A binder at this site on the EutP/PduV family microcompartment system protein from Clostridium sardiniense faced a mixed chemical problem. Proline and aromatic rings lay among glutamates and lysines, so covering the nonpolar surface meant also accommodating charges that are costly to remove from water.

Target sequence: MRKKRIMVVGPSRSGKTTIVNYLNDYNGPLKRTADVIYGENTMDIPSSYMENAWMYKHIIALAQDAKKIVFVLDSKNPKEVIGDGFSKLFNIEVIGVINKADSNYENIDKCKQSLKRIGIVEPYFLIRENSEVDIKKLKEYLLK

Starting nanobody sequence: EVQLVESGGGLVQAGGSLRLSCVASGINISDAVLAWYRQPPGNERDWVATIFDSLLFYADSVKGRFTVSRDNAKNTLYLQMNSLEPEDTATYYCWDRLRKIWGQGTLVTVSS

Computed backbone of the complex, before any changes:
């Protein structure tokens, strides 16, 4: 079957699992194949893959089966993770998501600056905790 | 084959209004993710606004003053710019996000 999933990437503690669950409607079994976790609509890439430059080849290979890539950052912990221009490694659209976007403005701005440095263009999707409106907007963009 | 052509730029006094147009050919804009960017003199291109289906996104610096819209029958994207300030002086570009195609730009100069 040629179903393509949304590849979800991000540093550890970015809240990737929360985004993964939203995109699968908290529905269906998750299947682990090696370190990658597959849901109905997603492939969830281990954060350690991004922290190690030799793993980039694996991420690029996995992206061949991806519809789009979602890069998740946590505004409450805006750590720098990836070298400049990471998004340019892919032929498909890379979308920036800033999770827990009810934190202070400075941290959200730091996340925006990080996404820009990574090469991910605006608009970024700001997801406040428990906001169905923010999730619906993200889903409408990603799954349509 | 795909082309984006901007028009409507010019000289306008601060507080004035201007409407930019971006005419697309070779694509159906109703299916596209389209954006306006601007490049102030001596600076990098900055994101202004994006439209996708019913979704509208604006940079903080233009919220409440600029409105992005489209006319699918004319295959045209618009940027309505109100309450213009000298800081809005820039070359404005239309961008197709998915195809990564830029227009040639139209210059907007806002005088004080």
């Amino acid at each position: 079957m040629r179903k393509k999933r949304i590849m979800v990437v991000g540093p550890s503690r970015s809240g990737k699992t929360t985004i993964v669950n939203y995109l699968n409607d908290y529905n269906g079994p998750l299947k682990r194949t090696a370190d990658v976790i597959y849901g109905e609509n997603t492939m969830d890439i281990p954060s350690s893959y991004m922290e190690n430059a030799w793993m980039y080849k694996h991420i690029i290979a996995l992206a061949q089966d991806a519809k789009k890539i979602v890069f998740v950052l946590d505004s409450k912990n805006p750590k720098e993770v990836i070298g400049d221009g990471f998004s340019k490694l892919f032929n498909i659209e890379v979308i920036g998501v800033i999770n827990k976007a009810d934190s202070n403005y400075e941290n959200i701005d730091k996340c925006k600056q990080s996404l820009k440095r990574i090469g991910i263009v605006e608009p970024y999707f700001l997801i406040r905790e428990n906001s169905e409106v923010d999730i619906k907007k993200l889903k409408e963009y990603l799954l349509k | 084959e795909v082309q984006l052509v901007e028009s409507g730029g010019g000289l306008v006094q601060a507080g004035g209004s201007l409407r930019l147009s971006c005419v697309a050919s070779g694509i159906n804009i109703s299916d596209a993710v389209l954006a306006w960017y601007r490049q102030p003199p001596g600076n990098e291109r900055d994101w202004v606004a994006t439209i996708f289906d019913s979704l509208l996104f604006y940079a903080d610096s233009v919220k409440g003053r600029f409105t992005v819209s489209r006319d699918n029958a004319k295959n045209t994207l618009y940027l309505q710019m109100n309450s213009l300030e000298p800081e809005d002086t820039a070359t404005y570009y239309c961008w197709d996000r998915l195809r990564k195609i830029w227009g040639q730009g139209t210059l907007v100069t806002v005088s004080s």

Every structure and binding outcome described here was computed rather than measured. Residues were numbered sequentially along each chain, without an antibody numbering scheme. Each round modified the template, the best design so far, which was initially the starting nanobody.

## Round 1: V33P/F52E

The binder's Val33 (CDR1) and Phe52 (CDR2) both rested against Tyr141 on a target helix. With V33P/F52E swapped in, the nanobody ended up a far weaker predicted binder. No reliable pose emerged. Proline may have distorted the backbone, or glutamate may have been repelled by the target's Glu140.

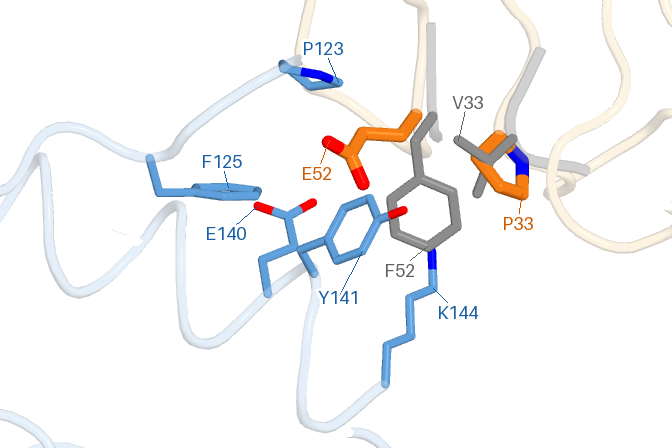
V33P/F52E is overlaid on the template's pose near target Glu140 and Tyr141, with old side chains gray, new ones orange and target residues blue. Each close-up shows one of several predicted models, with close polar atoms joined by dashes; a bond that most other predictions lack is treated as absent in the text.

## Round 2: V33I/D53R

V33I/D53R enlarged the valine touching target Tyr141 and reversed the charge of CDR2's Asp53, which formed a salt bridge with target Lys144. The pair probably left the nanobody binding less tightly, according to the prediction. Its placement was uncertain, although crowding at Tyr141 or repulsion from Lys144 could have contributed.

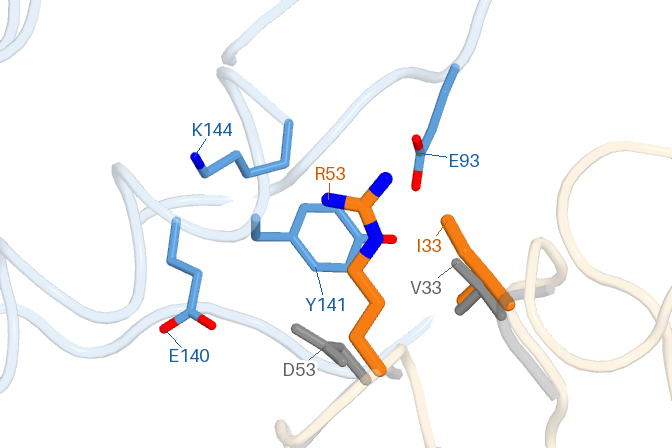
V33I/D53R is shown with target Glu140, Tyr141 and Lys144.

## Round 3: L55E/F57V

In CDR2, Leu55 lay against target Glu140 and Tyr141, while Phe57 covered target Pro123, Phe125 and Lys137. With L55E/F57V, the modelled association seemed to deteriorate sharply. No dependable pose remained, perhaps because nonpolar surface was lost and a carboxylate was introduced beside Glu140.

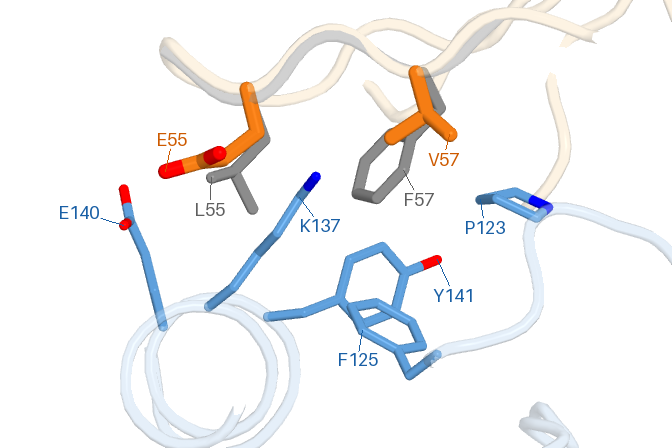
L55E/F57V is overlaid on the template's pose near target Pro123, Phe125 and Glu140.

## Round 4: D53N/F57M/R97W

Alongside the binder's Asp53 (touching target Lys144) and Phe57 (on the Pro123 patch), this round altered Arg97 in CDR3. That arginine formed a salt bridge with target Glu93 and hydrogen bonds to Tyr141 and the backbone of Val121 and Glu122. For D53N/F57M/R97W, the computed verdict was strongly unfavorable. The complex was poorly defined, plausibly in part because tryptophan could not reproduce this polar network.

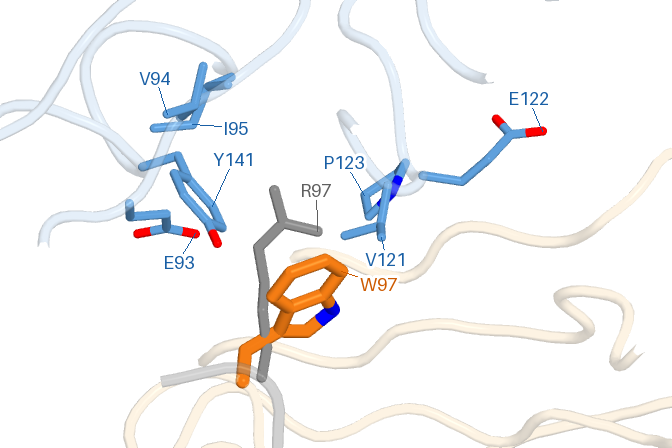
R97W is overlaid on the template's pose near target Glu93, Glu122 and Tyr141.

## Round 5: F52G/F57R

F52G/F57R removed the binder's aromatic rings from target Tyr141 and the Pro123 patch. The variant ended up with predicted binding much like that of the template, which was retained. Gly52 made no lasting contact, but Arg57 still met Pro123 and hydrogen-bonded to the target's Tyr124 backbone. The binder's Leu55 traded contact with Glu140 for Pro123. These gains may have offset the lost rings.

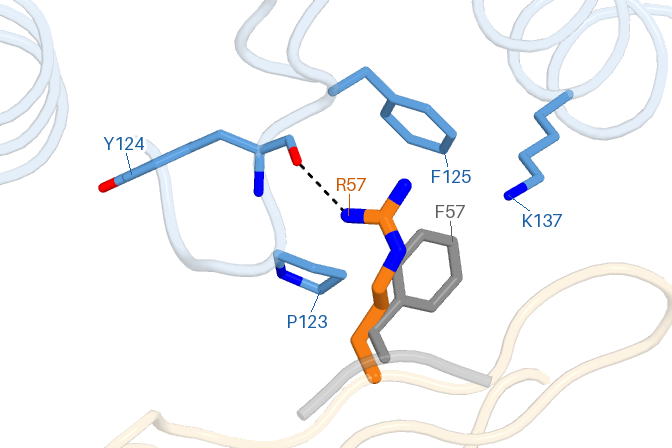
F57R is shown with target Pro123, Tyr124, Phe125 and Lys137.

## Round 6: F52R/R97L

F52R/R97L replaced the binder's ring on target Tyr141 and its arginine paired with target Glu93. In the prediction, this probably left the nanobody binding far less tightly. No pose was trustworthy. Leucine's side chain could offer neither charge nor hydrogen bonds, a likely cost, though Arg52 may also have mattered.

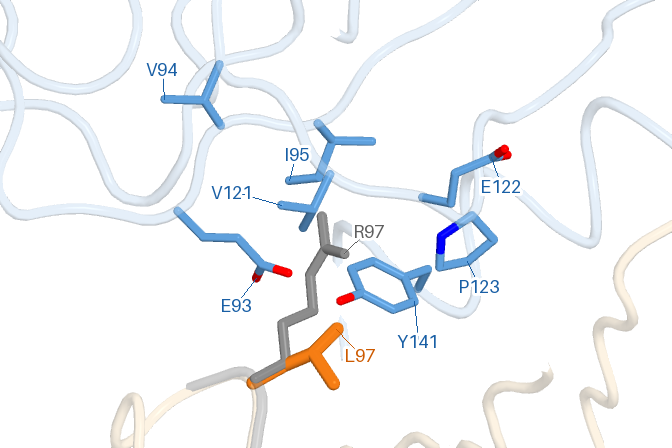
R97L is overlaid on the template's pose near target Glu93, Glu122 and Tyr141.

## Round 7: L56F/L98V

The binder's Leu56 (CDR2) and Leu98 (CDR3) only grazed target Lys137 and Glu93, respectively. With L56F/L98V, the predicted association seemed to deteriorate greatly. The nanobody could not be placed reliably, and such marginal contacts did not explain the loss.

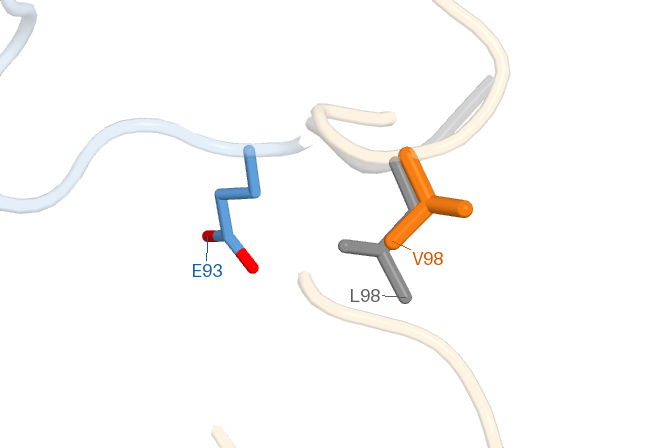
L98V is overlaid on the template's pose near target Glu93.

## Round 8: S30R/V33N/F52Q

Ser30 in CDR1 had no persistent target contact, whereas the binder's Val33 and Phe52 touched target Tyr141. For S30R/V33N/F52Q, the computed verdict was favorable, and this variant became the template. Asn33 hydrogen-bonded to Tyr141, Gln52 preserved the packing against it, and Arg30 remained unengaged. Neutral amides may have suited a tyrosine offering both a ring and a hydroxyl, although no substitution was tested alone.

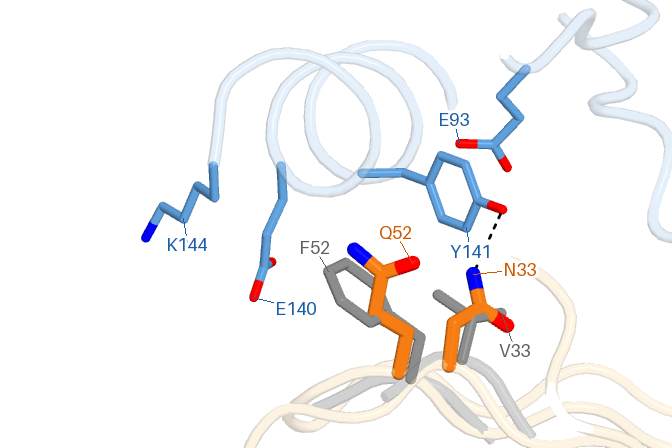
V33N/F52Q is shown with target Glu93, Tyr141 and Lys144.

## Round 9: T50I/L55R

In CDR2, Thr50 touched target Pro123, and Leu55 now lay against target Lys137, Glu140 and Tyr141. Swapping in T50I/L55R gave a much weaker predicted binder.

The pose shifted. Ile50 stayed on Pro123, while Arg55 hydrogen-bonded to the target backbone at Glu140, Tyr141 and Lys144. Framework Tyr37 gained contacts, but framework Asp46 approached the like-charged target Glu122. The binder also lost its hydrogen bonds from Asn33 to Tyr141 and from Ser54 to Glu140, and Phe57 left Pro123. The new interactions apparently did not repay these losses.

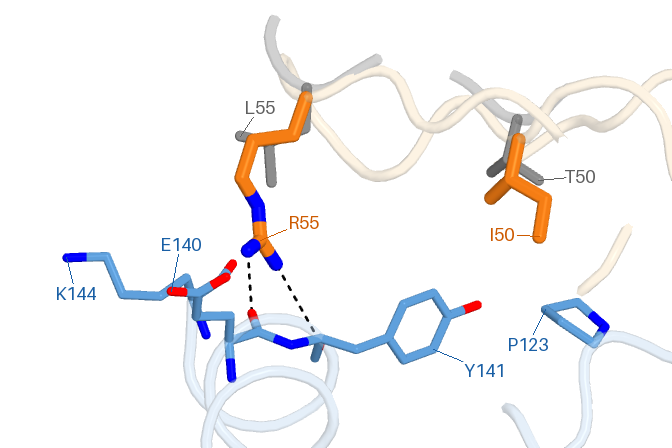
T50I/L55R is shown near target Pro123, Glu140, Tyr141 and Lys144, with the template overlaid on the new pose.

## Round 10: S54N/L55Y

S54N/L55Y enlarged two CDR2 residues, the serine hydrogen-bonded to target Glu140 and the leucine against the same helix. The modelled nanobody was probably left binding much less tightly. No convincing pose emerged, possibly because there was little room for extra bulk.

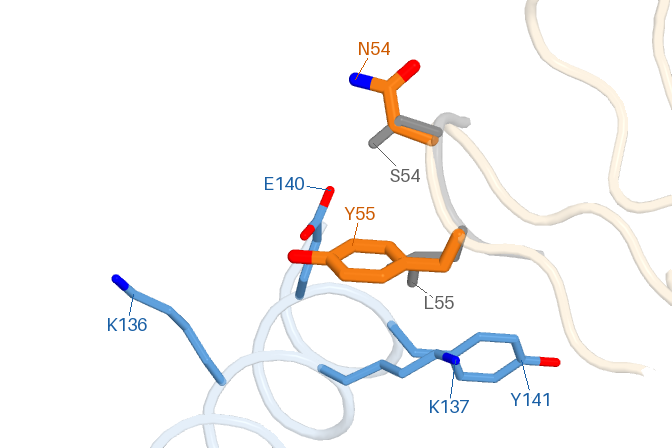
S54N/L55Y is overlaid on the template's pose near target Lys137, Glu140 and Tyr141.

## Round 11: N33T/Q52L

The binder's Asn33 hydrogen-bonded to target Tyr141, and Gln52 rested against it. With N33T/Q52L, the computed association seemed to deteriorate severely. The geometry was unresolved, but threonine may have been too short to keep the bond, and leucine offered no polar substitute.

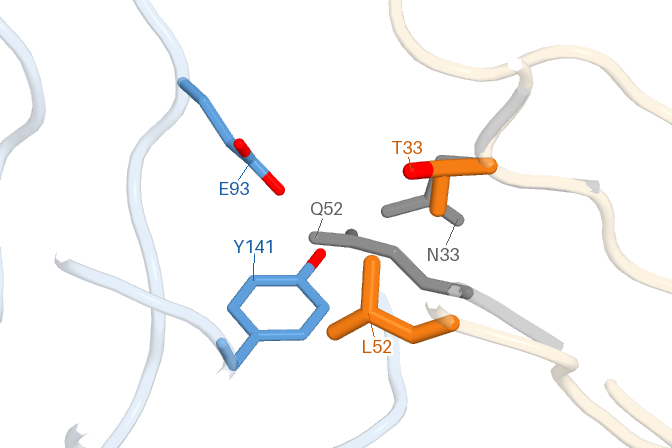
N33T/Q52L is overlaid on the template's pose near target Glu93 and Tyr141.

## Round 12: T50Q/L56F

The binder's Thr50 contacted target Pro123, while Leu56 made a backbone hydrogen bond to target Lys137. For T50Q/L56F, the predicted verdict was strongly unfavorable. No reliable contacts could be assigned. Glutamine may have crowded Pro123, and the recurrence of Phe56 from round 7 suggested that this ring was also a liability.

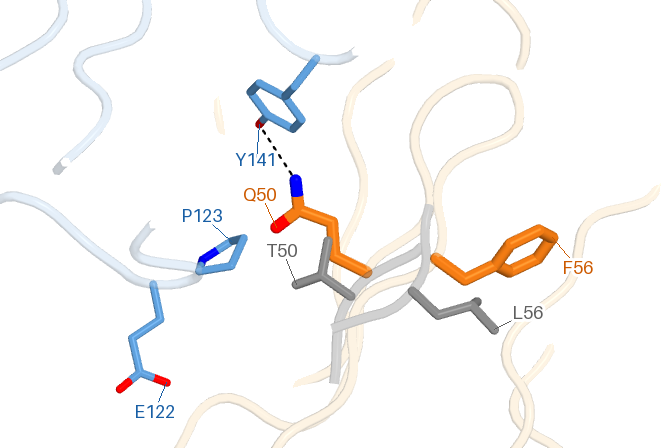
T50Q/L56F is shown with target Glu122, Pro123 and Tyr141.

## Round 13: I29V/L56E

Ile29 in CDR1 had no lasting target contact, and the binder's Leu56 engaged target Lys137 through a backbone hydrogen bond. With I29V/L56E swapped in, the nanobody ended up a stronger predicted binder and became the template. Val29 remained unengaged, and Glu56 only brushed Lys137. Attraction to the lysine was conceivable, but the contacts did not explain the gain.

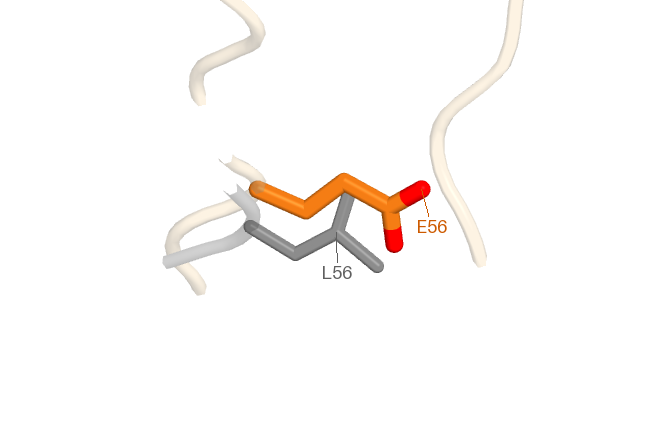
L56E is shown with no target residue close enough to be drawn.

## Round 14: L55E/R97Y

The binder's Leu55 still lay against the target helix, while Arg97 paired with target Glu93 and hydrogen-bonded to the backbone of Val94 and Glu122. L55E/R97Y probably left predicted binding far looser. No credible pose was found. Repulsion from Glu140 and loss of the salt bridge were both plausible causes.

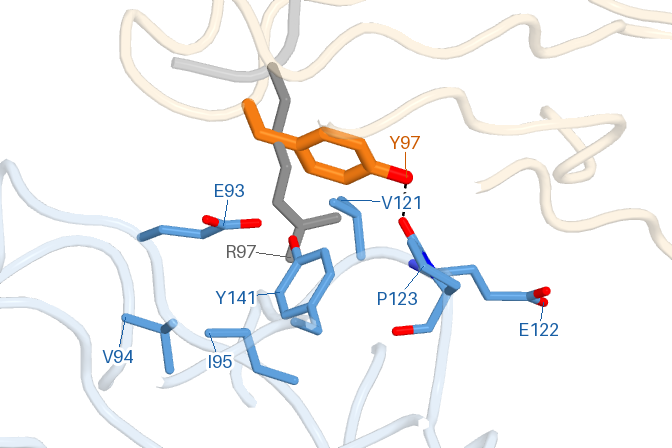
R97Y is shown with target Glu93, Val94, Glu122 and Tyr141.

## Round 15: N28T/D53G

In this template, neither Asn28 (CDR1) nor Asp53 (CDR2) contacted the target consistently. For N28T/D53G, the computed verdict was favorable, and both substitutions were kept. Thr28 stayed unengaged, and Gly53 grazed target Lys144. The binder's Gln52 gained packing on Lys144 while losing a hydrogen bond it had acquired to target Tyr141, and Arg97 regained one to that tyrosine. Glycine may have let CDR2 settle differently, although its effect was not isolated.

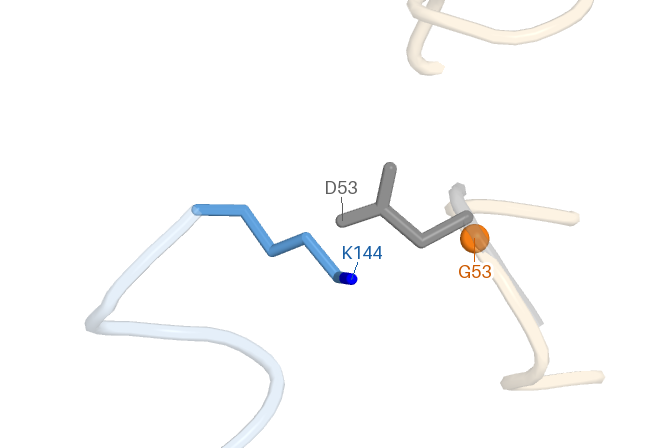
D53G is shown with target Lys144.

## The resulting interface

The best design combined N28T/I29V/S30R/V33N/F52Q/D53G/L56E. It was predicted to bind far better than the starting nanobody, with a confidently modelled interface.

Final sequence: EVQLVESGGGLVQAGGSLRLSCVASGITVRDANLAWYRQPPGNERDWVATIQGSLEFYADSVKGRFTVSRDNAKNTLYLQMNSLEPEDTATYYCWDRLRKIWGQGTLVTVSS

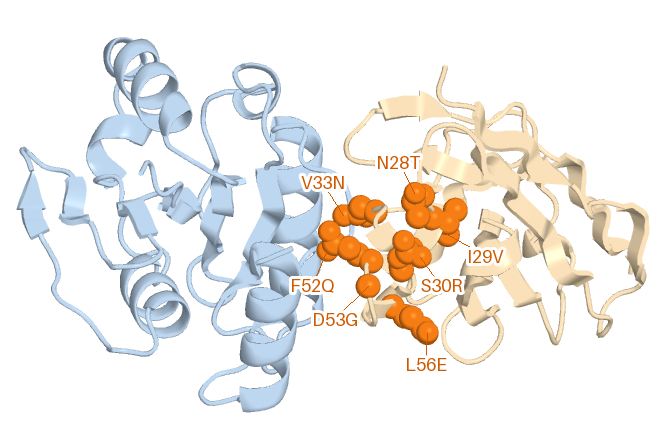
The final complex is shown with the target pale blue, the binder pale orange and side chains differing from the start as orange spheres.

The predictions favored a nonpolar center with closely matched polar partners. The binder's Trp47, Thr50 and Phe57 covered target Pro123, Trp95 met Val121, and Leu55 lay against Glu140 and Tyr141. Neutral amides at binder positions 33 and 52 suited target Tyr141, the small hydroxyl side chain of Ser54 engaged Glu140, and Arg97 supplied a charge for Glu93 and donors for the target backbone. Framework Glu44 and Asp60 formed salt bridges with target Lys116 and Lys112, respectively. Aromatic rings at binder positions 52 and 57 were not essential, since glycine and arginine together were tolerated there.

The predictions disfavored variants that replaced the binder's Arg97 with an uncharged residue, put a charge or tyrosine at 55, enlarged Thr50, placed phenylalanine at 56, or removed both amides beside target Tyr141. Because substitutions always came in groups, each preference remained an inference from combinations.